# Substitutions in an antibody Fv against a bacterial nucleotidyltransferase domain protein

The target was a bacterial polymerase beta nucleotidyltransferase domain-containing protein.

Target sequence: MKFEIKENLKNLRLETIEDLKRFLKEFFKNEQVNIYLFGSRAREDNTPFSDVDIGFLADHDISDKLVLLREVLEESNFPYKVDLVDLSSNGELLKIALKEGKRWL

Starting Fv, with VH and VL each numbered sequentially: VH: EVQLVQSGAEVKKPGSSVKVSCKASGGIFSNYAYSWVRQAPGQGLEWMGAIFPILDTTNYAQKFQGRVTITADESTSTAYMELSSLRSEDTAVYYCARDLSDGGNLPYWGQGTLVTVSS VL: NFMLTQPHSVSESPGKTVTISCTRSSGSIGDDRVQWYQQRPGSAPTTVIYESDLRPSGVPDRFSGSIDSSSNSASLTISGLKTEDEADYYCQSEDESLGVIIFGGGTKLTVL

In silico complex, binder last:
């Protein structure tokens, strides 16, 4: 299972933010999780080089899955720095994501 | 493990009020939305409203605006629905349901509370 | 608000396939997420489809959801029908402009 996921993901081309969105929808397709783009890119006041801030809200522990996701993105050639935030443990960022974020899933 | 445990059945007279509780477990209480949905005997599901504790907001269905009050108590992880000026047609099972705060999806439901309004 | 219209009842034999429709009265069915709930007598509803076509953990893959923009409807399809599938089924969506949740009228599925 984990090995198959990593082998399949090595063949993915992650070049654009839209590619990242599609990838995350597939990565979490069998789990009830809300995924938000937030921060400067959601506000549309970013630069082309701004980080991609992604927040996750779930009713179950996703910490192991986020570790795997971070590892996959670090091993990829994705051109942007991605900040992955577990919103379930950060109420202030959850408020920001709910007020100004864009829901991807 | 997510659980929503509601208060017991109630019998009420017309013109009175009822307050139903919904104690939630699993996760941080204020991170979720809590909806109230009722079902009259032999009828379909009818959404009454929801509270979003982290945002400190409530939304009510137009039909119930002015008669329903939905509140939450974070210290006890409990949501409440109070319906006033009860009529016989308010006889129903009242469910609480929990959503992730932005979903419109109700994955978790309480067991339901029967409220009977009779003279 | 828009309305969601479902057939009052449907029936089919074990092993066959049934489809339950959910037609939206105004606006596009594709603009908002559609959920499907199963309710057995005396029990609370349980989710069988969310986000129009996703299954919660533990829901068999014989349950599927779809959207048809041309008829402005969502559908719940149950293949390999079992007697345990006999229940009431509700579609549900959100009117995001008003922040309200809307249920269909419900469909009684009978497995003969």
């Amino acid at each position: 299972m984990k090995f198959e996921i990593k082998e399949n993901l090595k063949n993915l081309r992650l070049e654009t933010i839209e590619d990242l969105k599609r990838f995350l929808k597939e990565f979490f397709k069998n789990e009830q999780v809300n995924i938000y783009l937030f921060g400067s890119r959601a506000r549309e006041d970013n630069t082309p080089f701004s980080d991609v801030d992604i927040g996750f809200l779930a009713d179950h522990d996703i910490s192991d899955k986020l570790v795997l996701l971070r590892e996959v993105l670090e091993e990829s050639n994705f051109p942007y720095k991605v900040d992955l935030v577990d919103l379930s443990s950060n109420g202030e960022l959850l408020k920001i994501a709910l007020k100004e974020g864009k829901r991807w899933l | 493990e997510v659980q929503l445990v509601q208060s017991g059945a109630e019998v009420k007279k017309p013109g009175s009020s009822v307050k139903v509780s919904c104690k939630a477990s699993g996760g941080i209480f204020s991170n979720y939305a809590y909806s109230w949905v009722r079902q009259a005997p032999g009828q379909g599901l009818e959404w009454m409203g929801a509270i979003f504790p982290i945002l400190d907001t409530t939304n009510y269905a137009q039909k119930f605006q002015g008669r329903v009050t939905i509140t939450a108590d974070e210290s006890t992880s409990t949501a409440y629905m109070e319906l006033s000026s009860l009529r016989s047609e308010d006889t129903a099972v009242y469910y609480c349901a929990r959503d992730l705060s932005d979903g419109g999806n109700l994955p978790y439901w309480g067991q339901g509370t029967l409220v009977t309004v009779s003279s | 608000n828009f309305m969601l219209t479902q057939p009052h009842s449907v029936s089919e034999s074990p092993g066959k396939t049934v489809t339950i429709s959910c037609t939206r009265s105004s606006g596009s069915i594709g603009d908002d997420r559609v959920q499907w709930y199963q309710q057995r007598p005396g029990s609370a509803p349980t989710t069988v489809i969310y986000e129009s076509d996703l299954r919660p953990s533990g829901v068999p893959d014989r349950f599927s959801g779809s959207i048809d923009s041309s008829s402005n409807s969502a559908s719940l399809t149950i293949s390999g029908l079992k007697t345990e599938d006999e229940a009431d089924y509700y579609c549900q969506s959100e009117d995001e402009s008003l922040g309200v949740i809307i249920f269909g009228g419900g469909t009684k599925l009978t497995v003969l």

All structures and changes in binding described here were computed, and none was measured.

## Trial 1: VH N105→T

With VH N105→T, predicted binding was on par with that of the starting design. The asparagine, in CDR-H3, had only grazed target Q32, and threonine found no lasting contact. Little was given up and little gained, although VH L100 now rested against target Q32. The starting sequence remained the working design.

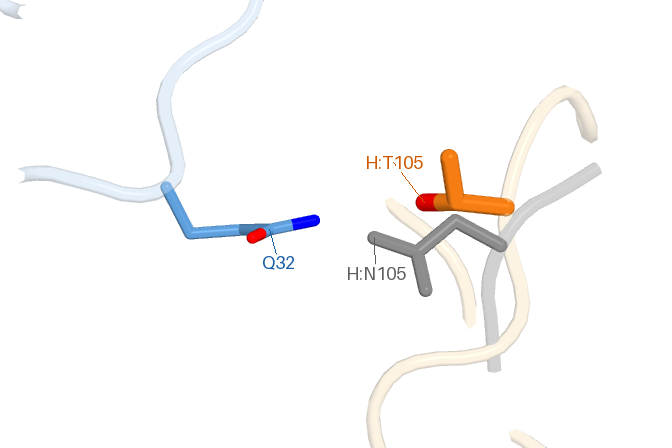
VH N105→T near target Q32, with the old side chain in gray, the new one in orange and target residues in blue. Throughout, dashed lines are the polar contacts of just the one model drawn; only those that persist from model to model count as bonds in the text.

## Trial 2: VH D102→S + VH G103→N

Given VH D102→S + VH G103→N, computed binding stayed level. In CDR-H3, position 102 lost its backbone hydrogen bond to target R103, while the new asparagine hydrogen-bonded to target N34 and lay against target R103, both of which glycine had scarcely reached. Further contacts appeared elsewhere, but gains and losses may have offset one another. Neither substitution was kept.

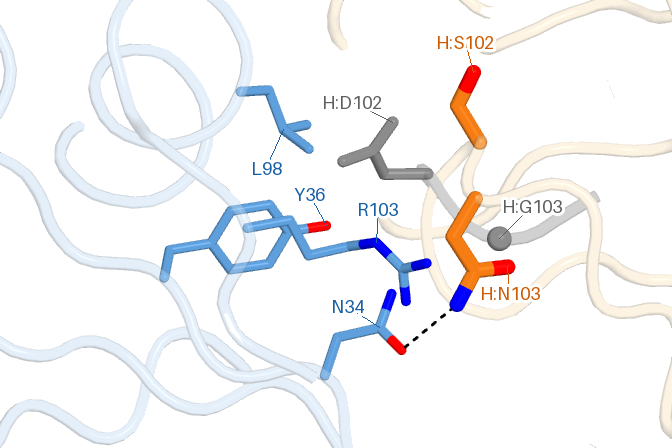
VH D102→S + VH G103→N with target N34, Y36, L98 and R103.

## Trial 3: VH Y32→F

The VH Y32→F variant was modelled as an equivalent binder to the working design. Removing the hydroxyl from this CDR-H1 tyrosine removed a hydrogen bond to the backbone of target A58, but the ring still lay against target D59. The hydrogen bond therefore seemed to add little, as can happen when water serves its partners equally well. Tyrosine was retained.

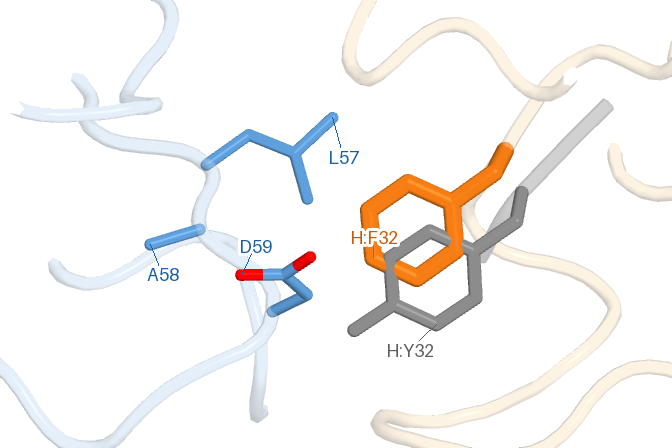
VH Y32→F beside target L57, A58 and D59.

## Trial 4: VH I54→Y

In the prediction, VH I54→Y appeared to compromise binding severely. The CDR-H2 isoleucine had fitted against G91, L94 and K95 on a target helix. The variant could not be placed reliably on the target, so its contacts were unknown. A plausible inference was that the long, rigid tyrosine did not suit a site so close to the helix. The substitution was discarded.

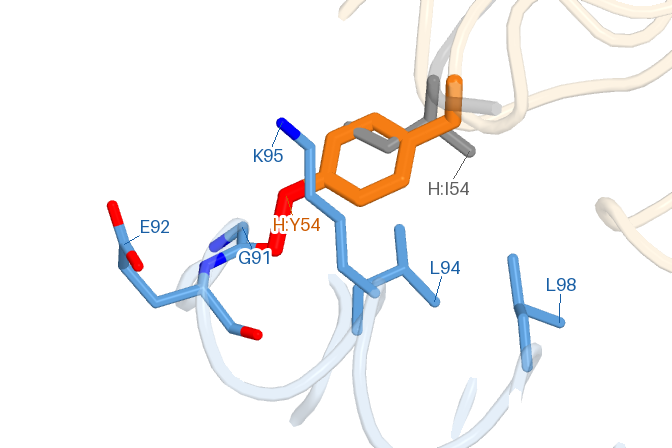
VH I54→Y with target G91, E92, L94, K95 and L98.

## Trial 5: VH N31→P + VH S101→D

The predicted consequence of VH N31→P + VH S101→D for complex formation was a large loss. VH N31 in CDR-H1 had hydrogen-bonded to the backbone of target S88 and touched target L94, while VH S101 in CDR-H3 had met target L98. No dependable arrangement emerged for the variant. Proline cannot donate a hydrogen bond, and aspartate would bring charge beside a leucine, so either could have been responsible. Both were dropped.

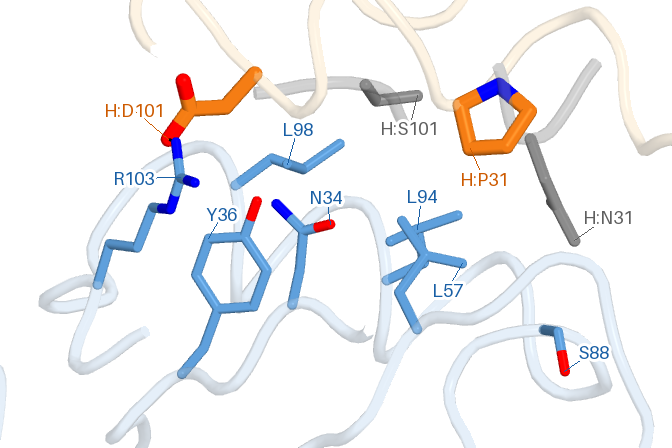
VH N31→P + VH S101→D with target residues including S88, L94 and L98.

## Trial 6: VH I28→V

With VH I28→V, the binder was expected to hold the target about as tightly as before. This CDR-H1 residue only brushed target S88, whether it was isoleucine or valine, so one carbon fewer at the rim presumably mattered little. The working design was unchanged.

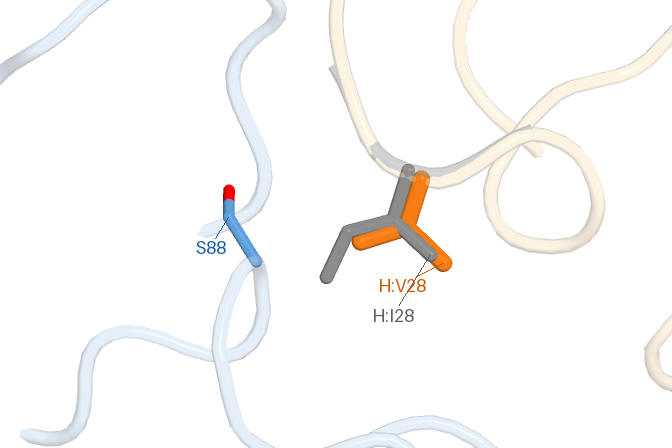
VH I28→V near target S88.

## Trial 7: VL L54→F + VL P56→Q

Given VL L54→F + VL P56→Q, predicted binding rose. Both original CDR-L2 residues had made only glancing contact. Phenylalanine now lay against target K29, N30 and L105, and glutamine hydrogen-bonded to target Q32. Nearby, VL Y50 gained a hydrogen bond to the backbone of target N30, and VH N105 gained one to target Q32.

A broader ring and a longer polar side chain probably engaged this target loop more fully, although their separate contributions were unresolved. Both entered the working design.

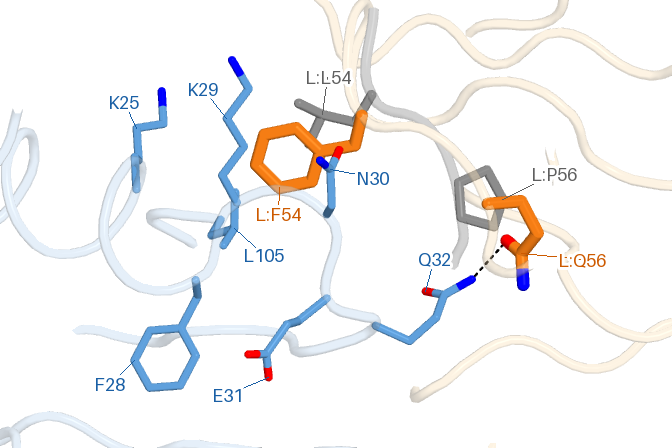
VL L54→F + VL P56→Q with target residues including K29, N30, Q32 and L105.

## Trial 8: VH P107→F + VL D53→Y

Set against the working design, the VH P107→F + VL D53→Y variant was a weaker predicted binder. The CDR-H3 phenylalanine met target Q32, as proline had. In CDR-L2, aspartate had lightly touched target N30, whereas tyrosine had no stable partner. VL Y50 also lost its contact with target E31 and its hydrogen bonds to the backbone of target N30 and Q32. That disturbance may have contributed, but this trial alone could not assign it to either substitution. The pair was rejected.

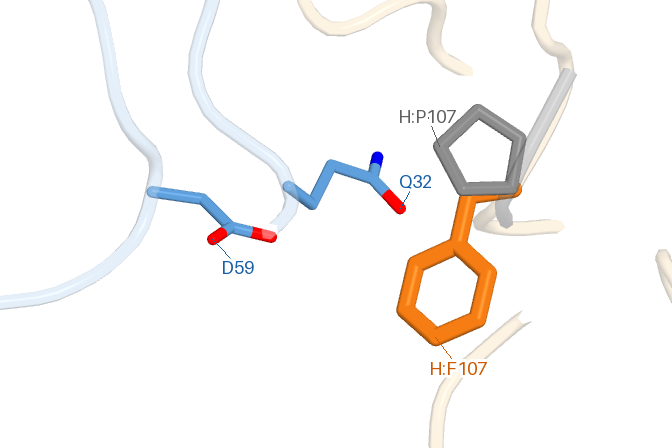
VH P107→F with target Q32 and D59.

## Trial 9: VH I54→L

As modelled, VH I54→L appeared to weaken binding. Isoleucine had contacted target G91 and L94, while leucine contacted L94 and K95, and VH F52 now reached target L98. Since the two side chains are isomers, shape was the likely cause: branching close to the backbone may have filled the space over the target glycine better. Isoleucine stayed, having outperformed both leucine and tyrosine.

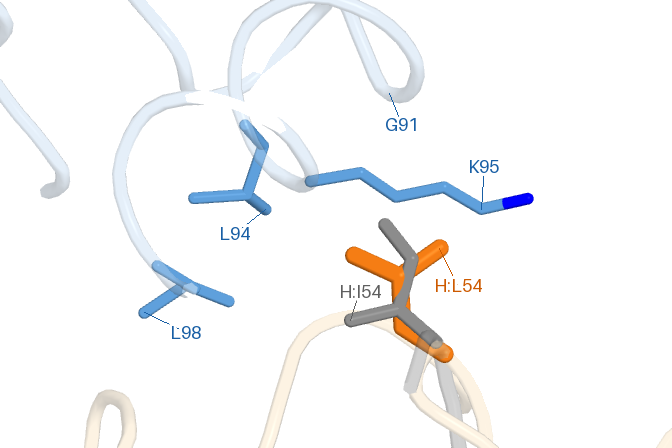
VH I54→L with target G91, L94, K95 and L98.

## Trial 10: VL E51→I + VL F54→Y

For VL E51→I + VL F54→Y, the computed effect on complex formation was a loss. In CDR-L2, isoleucine preserved the contact with target L105 but could not replace the glutamate's salt bridge to target R103. Tyrosine kept the ring contacts and added a hydrogen bond to the backbone of target K25, while VL D32 gained a salt bridge to that lysine. Removing the acid or partly burying a hydroxyl might have outweighed these additions. Neither substitution was adopted.

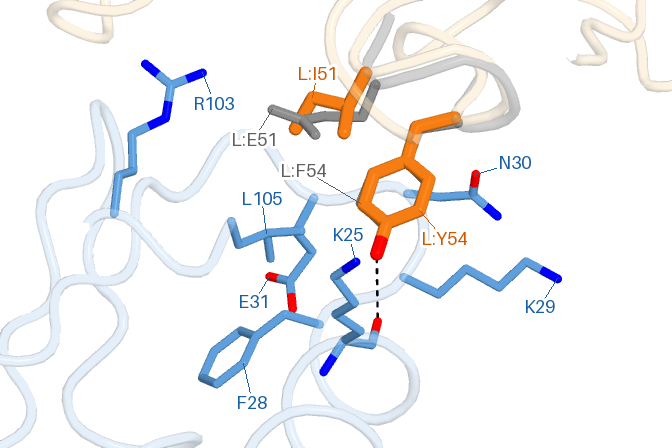
VL E51→I + VL F54→Y with target residues including K25, K29, N30, R103 and L105.

## Trial 11: VH P107→F

With VH P107→F alone, the binder was predicted to be tighter than the working design. Target Q32 remained this residue's partner, and VH N105 and VL Y50 each lost a hydrogen bond to it, so the contacts did not readily explain the gain. The aromatic ring may simply have covered the glutamine better. The substitution was carried forward, and its result suggested that VL D53→Y, alone or in combination, had caused the loss in trial 8.

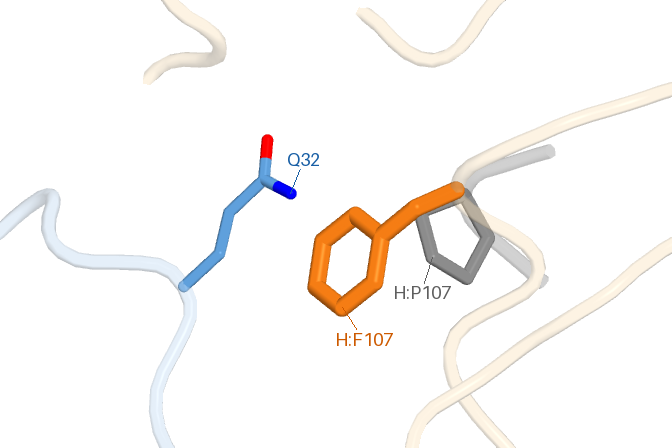
VH P107→F beside target Q32.

## Trial 12: VH F52→L

Given VH F52→L, modelled binding increased. The CDR-H2 phenylalanine had made no persistent contact, and leucine only just reached target L98. However, nearby VH L55 gained a contact with target K95. The benefit was possibly indirect, with the smaller side chain letting the loop settle against the helix. Leucine joined the working design.

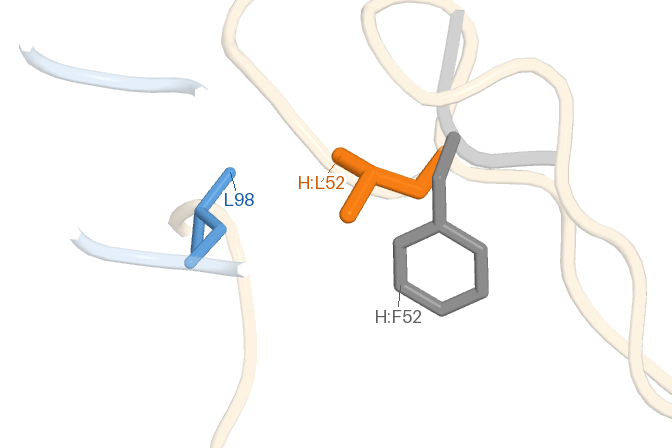
VH F52→L near target L98.

## Trial 13: VH G103→Y + VL R33→D

The VH G103→Y + VL R33→D variant was computed to be a weaker binder than the working design. VL R33 in CDR-L1 had lain against target R103 despite their like charges. Aspartate removed that repulsion but formed no salt bridge, and the CDR-H3 tyrosine lost even glycine's faint contact with target R103. The binder arginine's packing may have been worth its electrostatic cost, or tyrosine may have strained its loop. Both substitutions were set aside.

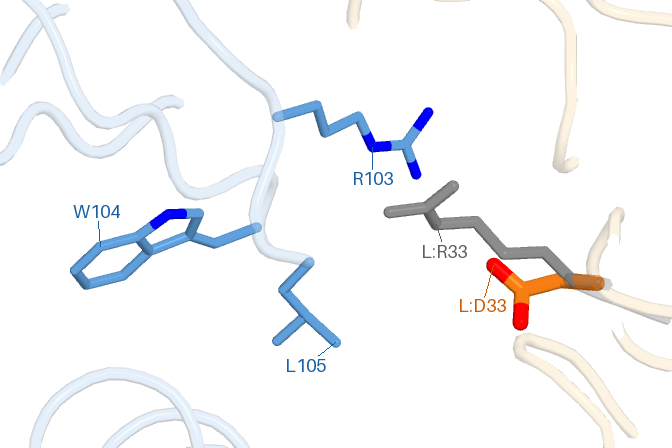
VL R33→D with target R103, W104 and L105.

## Trial 14: VL F54→L + VL Q56→P

In the prediction, VL F54→L + VL Q56→P appeared to impair binding greatly. Restoring the original residues left only marginal contact with target K29 and L105 and removed the glutamine's hydrogen bond to target Q32. VH Y108 also lost its bond to target Q32, and VL Y50 let go of target N30. The pair installed in trial 7 thus seemed to support its neighbours too, and it was retained.

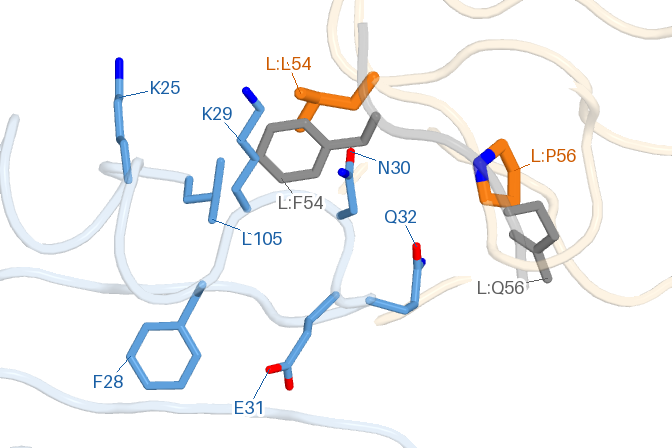
VL F54→L + VL Q56→P with target residues including K29, N30, Q32 and L105.

## Trial 15: VH N105→Y

VH N105→Y made no clear difference to predicted complex formation. Where asparagine had skimmed target R103, tyrosine hydrogen-bonded to it and pressed against both it and target L105. Meanwhile, VL E51 switched its salt bridge from target R103 to K25, VH L100 lost target L57, and VL Y50 no longer rested on target E31. These exchanges may have cancelled out, and the substitution was not kept.

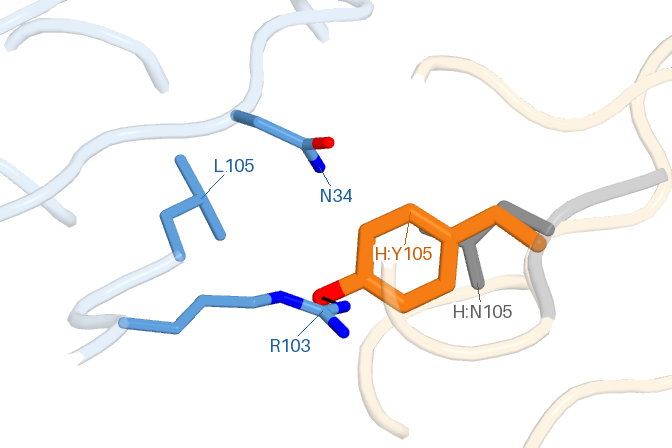
VH N105→Y with target N34, R103 and L105.

## Trial 16: VL Y50→N

With VL Y50→N, binding was expected to be looser. This framework tyrosine had lain along target N30 and E31 and hydrogen-bonded to their backbone. Asparagine merely grazed target Q32, and VH L100, VH Y108 and VL F54 also lost contacts. The shorter side chain probably could not span the distance to the loop. Tyrosine stayed.

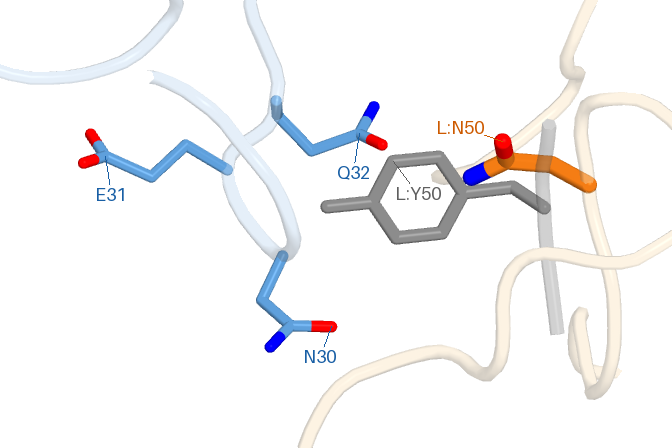
VL Y50→N with target N30, E31 and Q32.

## Trial 17: VH D102→S + VH N105→Y

Given VH D102→S + VH N105→Y, predicted binding rose. In the working design, VH D102 had hydrogen-bonded to target N34 and Y36 and held target R103 through a salt bridge and a backbone hydrogen bond. Serine released the arginine, kept a bond to target Y36 and bonded to target N34 through its backbone, as VH S101 now did. Tyrosine replaced asparagine's faint contact by hydrogen-bonding to target R103 and resting against target L105, while VL E51 lost its bridge to that arginine.

Tyrosine alone had been neutral, as had serine paired with VH G103→N in an earlier design. The two may therefore have cooperated, with serine freeing the arginine for the tyrosine, although serine was never tested alone. Both were kept.

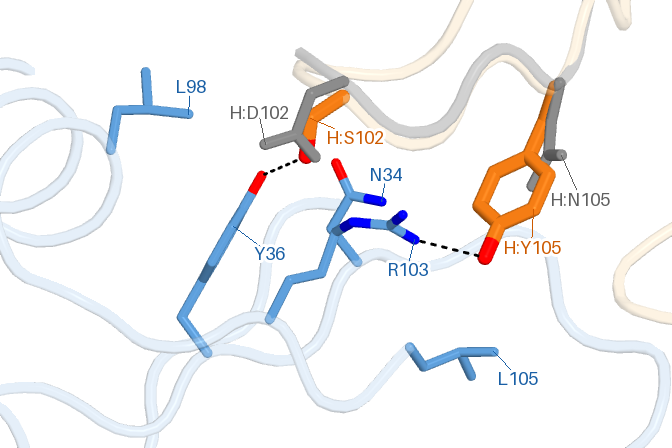
VH D102→S + VH N105→Y with target N34, Y36, L98, R103 and L105.

## The final design and what the target favors

The best design came from trial 17 and carried VH F52→L + VH D102→S + VH N105→Y + VH P107→F + VL L54→F + VL P56→Q. It was predicted to bind far better than the start, through a confidently modelled interface.

Final sequence: VH: EVQLVQSGAEVKKPGSSVKVSCKASGGIFSNYAYSWVRQAPGQGLEWMGAILPILDTTNYAQKFQGRVTITADESTSTAYMELSSLRSEDTAVYYCARDLSSGGYLFYWGQGTLVTVSS VL: NFMLTQPHSVSESPGKTVTISCTRSSGSIGDDRVQWYQQRPGSAPTTVIYESDFRQSGVPDRFSGSIDSSSNSASLTISGLKTEDEADYYCQSEDESLGVIIFGGGTKLTVL

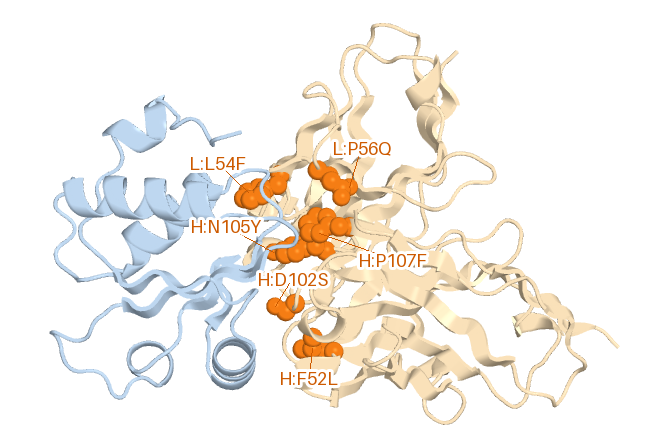
The final complex, with the target in pale blue, the binder in pale orange and side chains that differ from the start as orange spheres.

Against the target helix from G91 to K99, the predictions favored aliphatic side chains: leucine at VH 52 and isoleucine at VH 54, alongside the unchanged VH L55. VH L100 and VH Y108 also contacted the target around Q32 and D59, but alternatives to them went untested.

Along the target loop from K29 to Q32, the predictions favored aromatic rings and hydrogen-bonding groups with sufficient reach: VL Y50, the pair VL F54 and VL Q56, and VH F107. At the strands bearing target N34, Y36, R103 and L105, they favored a small polar serine at VH 102 together with tyrosine at VH 105. In the final model, VL E51, D53 and E96 formed salt bridges with target K25, K29 and R103, respectively.

The predictions disfavored enlarging or reshaping VH I54, shortening VL Y50 and reverting the CDR-L2 pair. Less certainly, because the evidence came from double substitutions, they argued against VH N31→P, VH S101→D, VL R33→D and replacing the CDR-L2 acids with isoleucine or tyrosine. Additional hydrogen bonds alone did not ensure better predicted binding, so each new side chain had to be judged together with its effect on its neighbours.